A minibinder against the bacterial 2-O-methyltransferase NoeI

The starting design is a 70-residue minibinder that lays four strands against a patch of strand, helix and loop on its target, NoeI.

Target sequence: MPHSRVRKGLRLLTQPSFIAAAIRYKVAAAVEHLDAIRICEPNTLIDAGANKGQFSLAFRSVRPSSTIFAFEPLPDAAGIYEQLFAGDEAVIVARTALADAAGTAEFHVADRQDSSSLLSPGTGQELAFGVRTATVMQVPVRRLDECIDLDQLTSPIFLKVDVQGAELAVFEGCDNLHLIDFIYVELSFVELYEGQPLFYEVIDYLADRGFRVRGIFNQVVTHEFGPTQVDVLFDRTTKTGRS

Starting binder sequence: MKEKIISELKKAFPGFDIVDLDQNGDLAVVVQKGKNWIVFVFDSEGKVVASYASQEMKEREKEFIEFMNS

Structure prediction before any mutation:
Amino acid sequence: MPHSRVRKGLRLLTQPSFIAAAIRYKVAAAVEHLDAIRICEPNTLIDAGANKGQFSLAFRSVRPSSTIFAFEPLPDAAGIYEQLFAGDEAVIVARTALADAAGTAEFHVADRQDSSSLLSPGTGQELAFGVRTATVMQVPVRRLDECIDLDQLTSPIFLKVDVQGAELAVFEGCDNLHLIDFIYVELSFVELYEGQPLFYEVIDYLADRGFRVRGIFNQVVTHEFGPTQVDVLFDRTTKTGRS
Amino acid sequence: MKEKIISELKKAFPGFDIVDLDQNGDLAVVVQKGKNWIVFVFDSEGKVVASYASQEMKEREKEFIEFMNS
Repeated sequence: MPHSRVRKGLRLLTQPSFIAAAIRYKVAAAVEHLDAIRICEPNTLIDAGANKGQFSLAFRSVRPSSTIFAFEPLPDAAGIYEQLFAGDEAVIVARTALADAAGTAEFHVADRQDSSSLLSPGTGQELAFGVRTATVMQVPVRRLDECIDLDQLTSPIFLKVDVQGAELAVFEGCDNLHLIDFIYVELSFVELYEGQPLFYEVIDYLADRGFRVRGIFNQVVTHEFGPTQVDVLFDRTTKTGRS
Repeated sequence: MKEKIISELKKAFPGFDIVDLDQNGDLAVVVQKGKNWIVFVFDSEGKVVASYASQEMKEREKEFIEFMNS
């Protein structure tokens, strides 16, 4: 953990745009994901759980001509995202959570904002990271396949999912996942959020839909649980006809 | 040692795709073919400390763990 934060700090200093984002908007580019992005060479990003734009910023540093569809239900985080990408007509932001059904739902705003979720932090999240619900708010919820016409997007399409335990619901909200070329998602070996699907449930779901593991990144090991979380990049087992 | 672990996985799962991450002496490895997959997590001593498998792979998962942790 401490070494990864020092390495992140050094990587942020490598580009003027990252320095500018940190100073002007207090947004640290998610540079720990650059290796996964570079493997894929995507033209479209779907950033589910976009927060303040940390991943989208890192993504654009590798793919400057890309189109981005960002989804973030928290008004404060979404507002910062919108400021960060202001004037960029290739970046579309929706202030909504993604899940398997449309409507409104309780959103658990954690005492660490980047840990907020449709799911309540459970005992595992508190023990491993000390995160608790600070407040609850109502947010709009939509299905991914109702927000975007995936057939009209420029391939390869990269779906980043960072929704803090609600990842499977994002996938369940998309009946046409087969149109997505890469999925990048943090999976958990232990239940950190109440009712959170574990990594094997998500891998099984995606394997049934023609995805395979392409790479594994950024493993998190905690004192309480040992190996706890990992970032997984999936690609399709067969080429799409669209590339 | 990662090299020995990968070698044993190749012997046990011929024809499977193997993807791994070695971080701080801990090793996570996926072996996969089509819808069949197993994830193994090894500690720094090479012992399997966690594993998960698709339904069809559960017996092979157990056999490999017994082999590696014996």

Every structure and outcome described here reflects a computed view of the interface, and none comes from a laboratory measurement.

On the binder's first strand, V19 rests against target V213, G215 and I216, and L21 against target I216, F217 and Q219. On the second, V30 meets target V213 and I216, while Q32 hydrogen-bonds to the V213 backbone. The third strand sets W37 and V39 against a target helix and V41 against target F189 and P227. On the fourth, Y52 lies against target F199 and Y200 and hydrogen-bonds to the F189 backbone. Each candidate is compared with its parent, the best design up to that point.

1. The first candidate changes W to I at position 37, where the tryptophan lies against target Y200, I203 and D204 and hydrogen-bonds to D204. Compared with the parent, this mutation is predicted to produce looser binding, and it is dropped. The variant cannot be placed reliably on the target. Isoleucine probably covers too little of the helix, and it lacks the ring NH that donates the hydrogen bond.

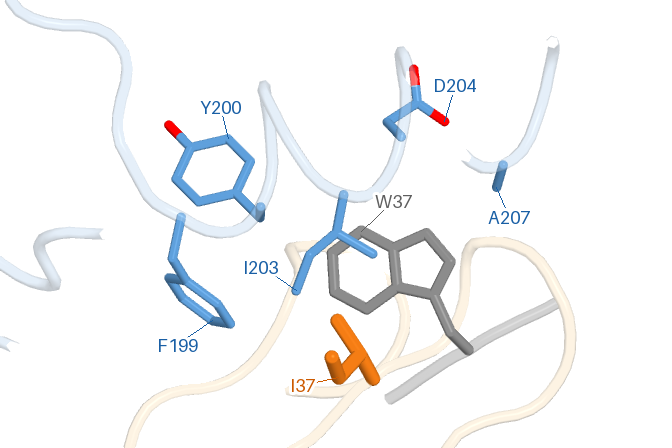
W to I at position 37, with the old side chain gray, the new one orange, and target F199, Y200, I203, D204 and A207 blue. In every panel, a dashed line is a polar contact in that particular model; only those that persist from model to model count as bonds in the text.

2. A to G at position 28 removes a second-strand methyl group that only grazes target I216 and Q219. Relative to the parent, the mutation seems to strongly disfavor complex formation in the prediction, so alanine stays. No dependable bound arrangement emerges. Such faint contacts hardly explain the loss; glycine's flexibility may instead destabilize the strand.

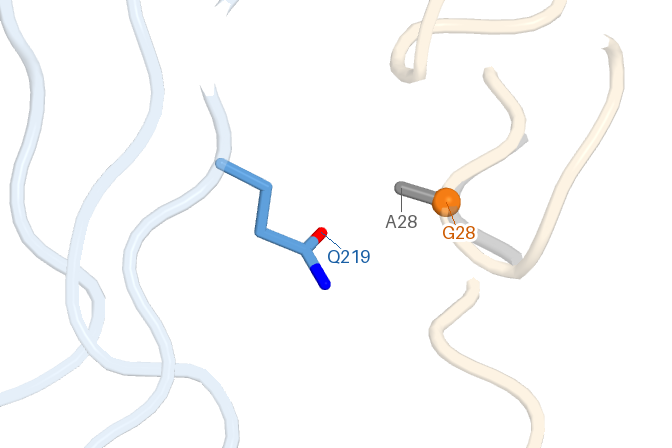
A to G at position 28, overlaid on the parent's pose beside target Q219.

3. This candidate combines D to E at position 20, in the first strand, with S to V at position 54, in a loop. Binder D20 brushes target I216, and binder S54 brushes target D204. Carrying both, the binder is predicted to form a far weaker interaction than the parent does, and neither is kept. Its position on the target is uncertain. The original contacts offer little explanation, and neither mutation can be blamed alone.

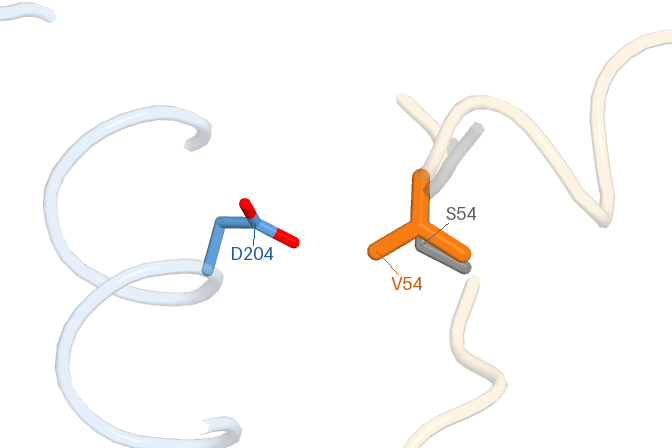
S to V at position 54, overlaid on the parent's pose near target D204.

4. Q to A at position 23 shortens a first-strand residue in marginal contact with target N218. It seems from the prediction that this variant binds less strongly than the parent, which is retained. Its contacts cannot be assigned with confidence, but glutamine may offer the target loop a polar partner that alanine cannot.

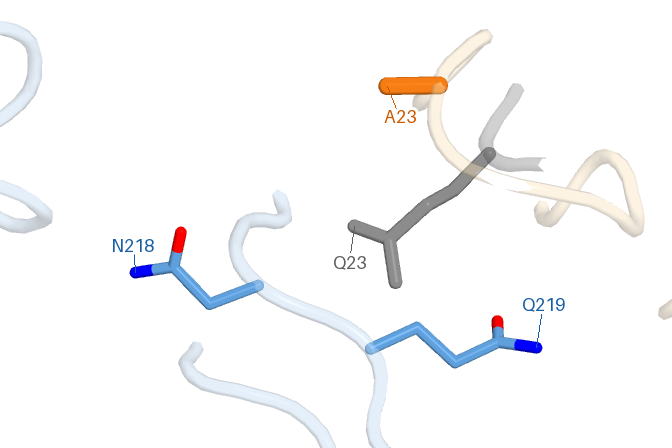
Q to A at position 23, with target N218 and Q219.

5. V to T at position 30 alters the second-strand residue nestled against target V213 and I216. Compared with the parent, it produces looser predicted binding and is set aside. The modelled placement is unreliable. Threonine has nearly the shape of valine, so the likely cost is a hydroxyl facing nonpolar side chains.

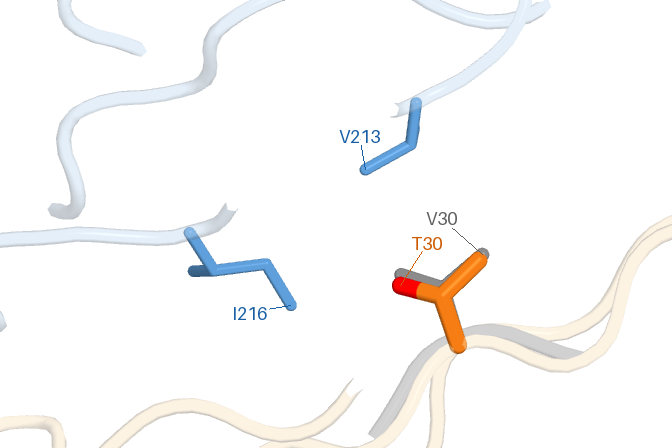
V to T at position 30, overlaid on the parent's pose with target V213 and I216.

6. V to E at position 39 replaces the third-strand valine that touches target F199. Relative to the parent, this is predicted to disfavor complex formation severely, and valine remains. No convincing complex is obtained. Burying a carboxylate beside an aromatic ring probably strips away its water without supplying a compensating partner.

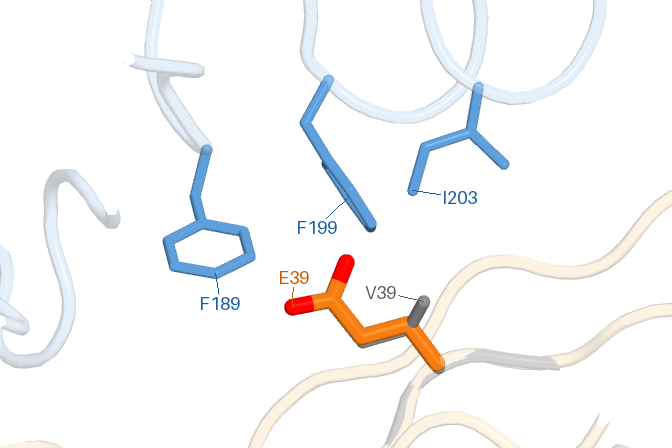
V to E at position 39, overlaid on the parent's pose with target F189, F199 and I203.

7. D to Y at position 17 comes with K to N at position 35. Binder D17, on the first strand, skims target R212 and V213, while the binder's loop residue K35 skims target A207 and D208. Carrying this pair, the binder is expected to interact much more weakly than the parent, which stays unchanged. How the variant sits is unresolved. A bulky ring or the loss of positive charge near target D208 could be responsible, but the effects cannot be separated.

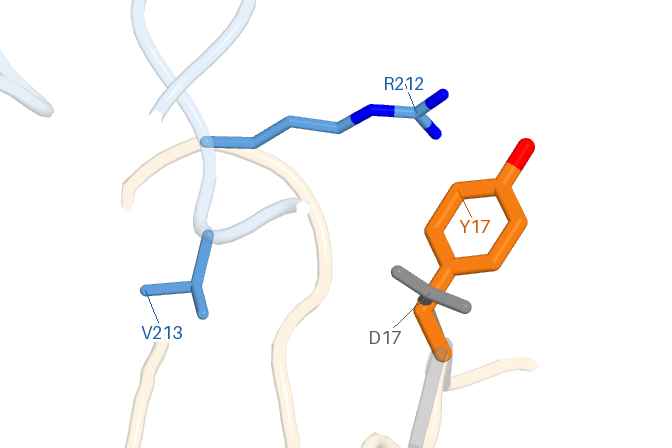
D to Y at position 17, overlaid on the parent's pose with target R212 and V213.

8. A to L at position 50 enlarges a fourth-strand residue that has no consistent contact with the target. In the model, this variant seems to bind far more strongly than the parent, and it becomes the new parent. The leucine reaches target F189 and F199. It probably fills space beside these aromatic rings that alanine leaves empty, burying more nonpolar surface.

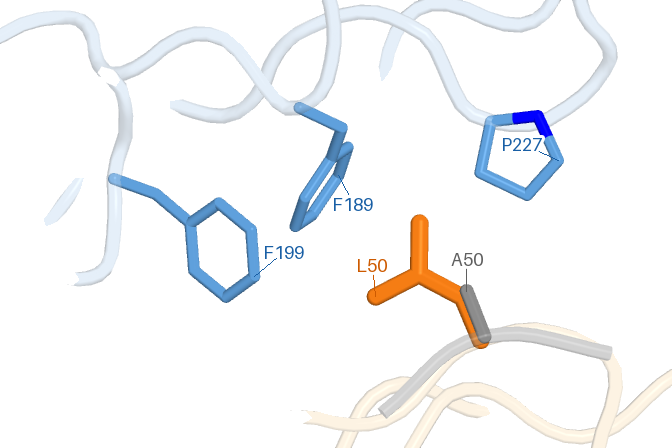
A to L at position 50, with target F189, F199 and P227.

9. Y to G at position 52 removes the fourth-strand ring lying against target F199 and Y200. Compared with the parent, the mutation produces tighter predicted binding and is carried forward. Glycine makes only a glancing contact with target F199, so the contacts do not explain the gain. One possibility is that removing the ring lets neighboring binder residues, including L50, settle more comfortably.

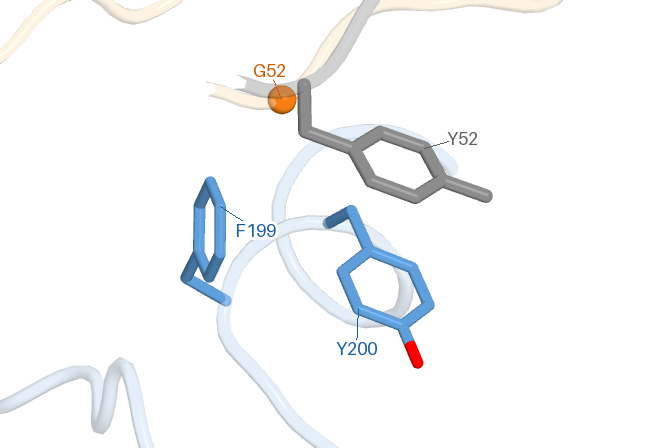
Y to G at position 52, with target F199 and Y200.

10. V to D at position 19 changes a first-strand residue that lies along the target strand from V213 to I216. Relative to the parent, it seems to heavily disfavor the modelled complex and is discarded. No trustworthy placement is found. Aspartate likely suffers both from bringing charge into a largely nonpolar contact and from being a poor strand former.

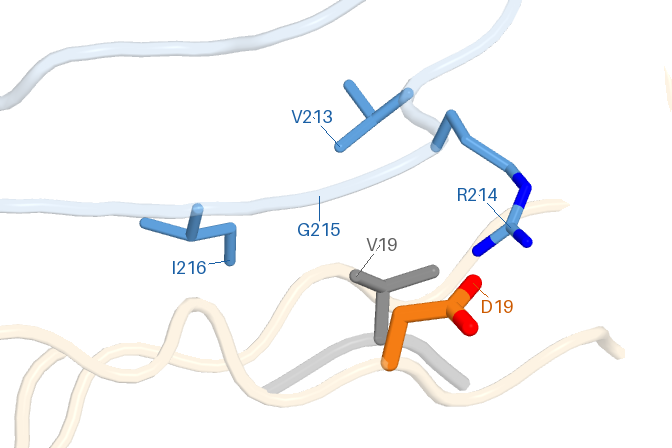
V to D at position 19, overlaid on the parent's pose with target V213, R214, G215 and I216.

11. Q to N at position 32 shortens the second-strand residue that touches target V213 and hydrogen-bonds to its backbone. Carrying asparagine, the binder forms a computed interaction far weaker than the parent's, so glutamine stays. The bound geometry is uncertain. Both residues end in an amide, which suggests that reach matters: with one less methylene, the amide may fall short of the target backbone.

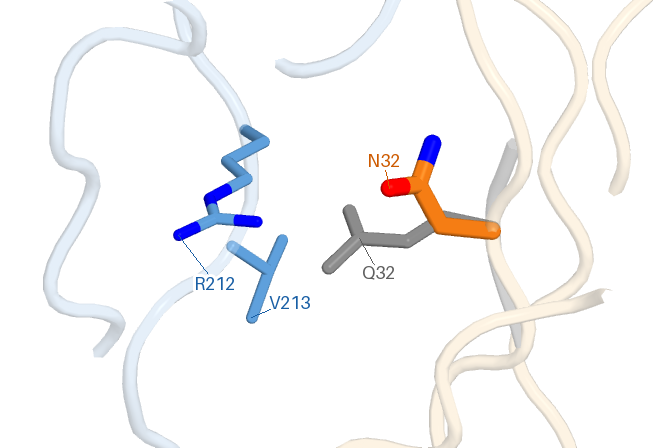
Q to N at position 32, overlaid on the parent's pose with target R212 and V213.

12. L to W at position 21 enlarges the first-strand residue resting on target I216 and F217. This variant seems, by prediction, to bind less strongly than the parent and is not kept. Tryptophan contacts target F199 and I216, and the binder shifts. The backbone of binder D22 now bonds to target Q219, and binder Q23 meets target F189 and P227. Meanwhile binder V19 loses target G215 and I216, and binder V30 also loses I216. The large ring probably fits only by displacing its neighbors.

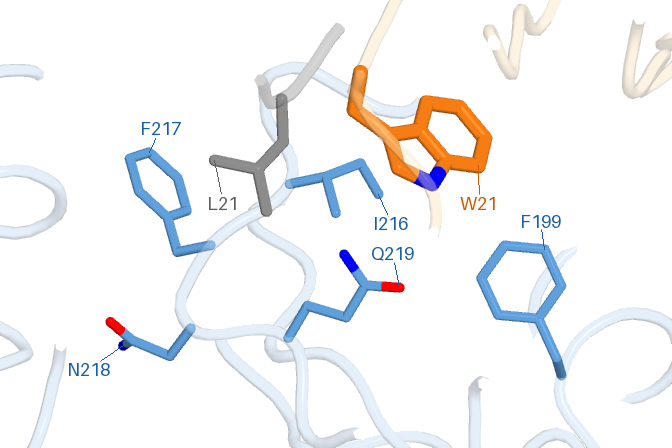
L to W at position 21, with target F199, I216, F217, N218 and Q219.

13. D to N at position 17 is paired with D to Y at position 26. Binder D17 lightly contacts target R212 and V213, and binder D26, on the second strand, just reaches target Q219 and V221. Carrying both mutations, the binder is predicted to interact more strongly than the parent, and both go forward. N17 hydrogen-bonds to the backbone of target V213. Y26 lies against target V221 and P227 and bonds through its own backbone to target Q219. Binder Q23 and N24 also gain hydrogen bonds with Q219, while binder Q32 trades its packing against target V213 for a bond to the F211 backbone. The added bonds and ring contacts plausibly help, though neither mutation can be credited alone.

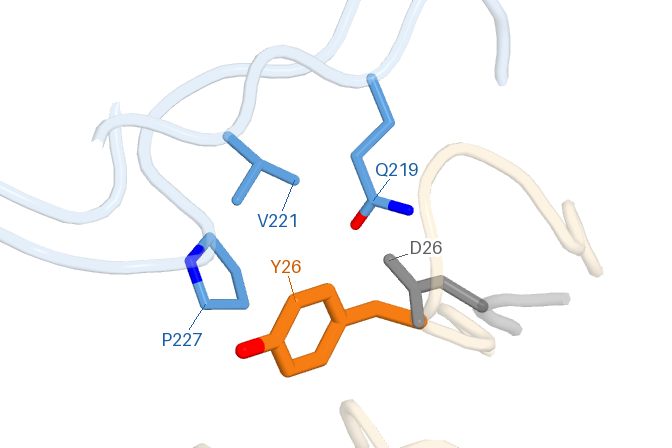
D to Y at position 26, with target Q219, V221 and P227.

14. G to Y at position 34 adds a ring to a binder loop that grazes target A207. Compared with the parent, it produces roughly equivalent predicted binding, and glycine is retained. The tyrosine finds no lasting contact and presumably faces solvent. Elsewhere, binder Q32 and L50 gain packing against target V213 and F199, respectively. These gains may be offset by lost hydrogen bonds from binder N17 to target V213 and binder Q32 to target F211, and by binder V39 leaving target Y200.

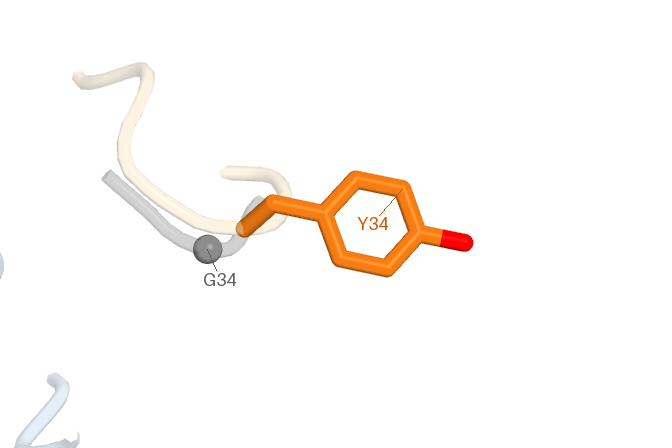
G to Y at position 34, with no target residue near enough to draw.

15. K to R at position 35 exchanges a loop residue that now rests against target D208 and forms a salt bridge with it. Relative to the parent, the mutation seems to leave predicted complex formation essentially unaffected, so lysine stays. Arginine keeps both the contact and the salt bridge, suggesting that either positive side chain serves.

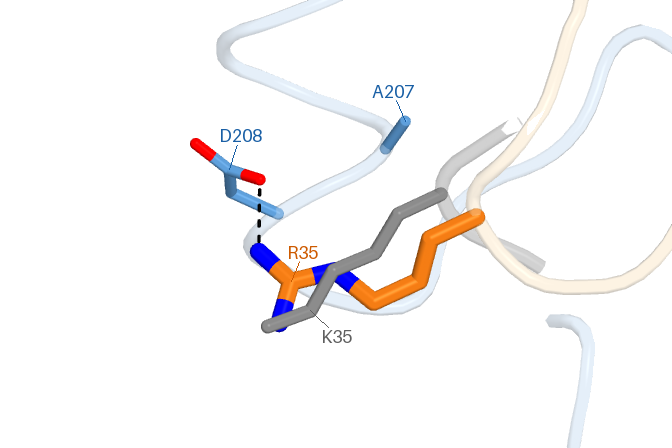
K to R at position 35, with target A207 and D208.

16. L to S at position 21 puts a small polar residue where leucine touches target I216, F217 and Q219. Carrying serine, the binder forms a modelled interaction that about matches the parent's, and leucine remains. Serine still touches target I216 and hydrogen-bonds to Q219, while binder Q23 and A28 gain packing against target Q219 and I216, respectively. These contacts may make up for the lost nonpolar surface.

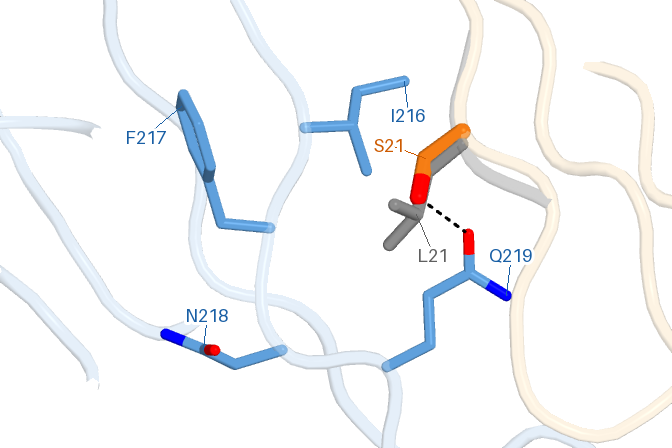
L to S at position 21, with target I216, F217, N218 and Q219.

The best design overall is candidate 13, which carries D to N at position 17, D to Y at position 26, A to L at position 50 and Y to G at position 52. Its interface is modelled with confidence, and its predicted binding is far stronger than that of the starting design.

Final binder sequence: MKEKIISELKKAFPGFNIVDLDQNGYLAVVVQKGKNWIVFVFDSEGKVVLSGASQEMKEREKEFIEFMNS

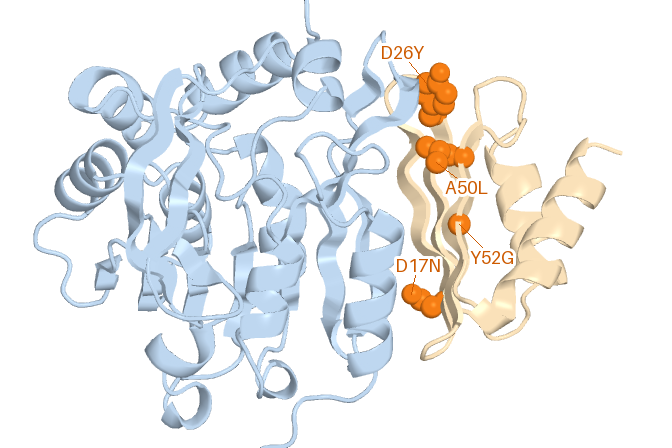
The whole final complex, with the target pale blue, the binder pale orange and the side chains that differ from the start as orange spheres.

Against this target, the predictions favor a sheet with a nonpolar center. Binder V19 and V30 cover the target strand around V213, V39 and L50 meet the aromatic patch of target F189, F199 and Y200, and W37 spans the helix while bonding to target D204. Around this center, they favor glutamine at binder position 32 to reach the target backbone, glutamine at 23 beside the target loop, and N17 and Y26 taken together. Lysine and arginine serve about equally at position 35, opposite target D208.

The predictions disfavor negative charge at binder positions 19 and 39, a hydroxyl at 30, and the shorter side chains tried at 23, 32 and 37. Size has to be judged site by site: position 21 accepts leucine or serine but fares worse with tryptophan, and glycine is disfavored at 28 yet preferred to tyrosine at 52 when L50 is present.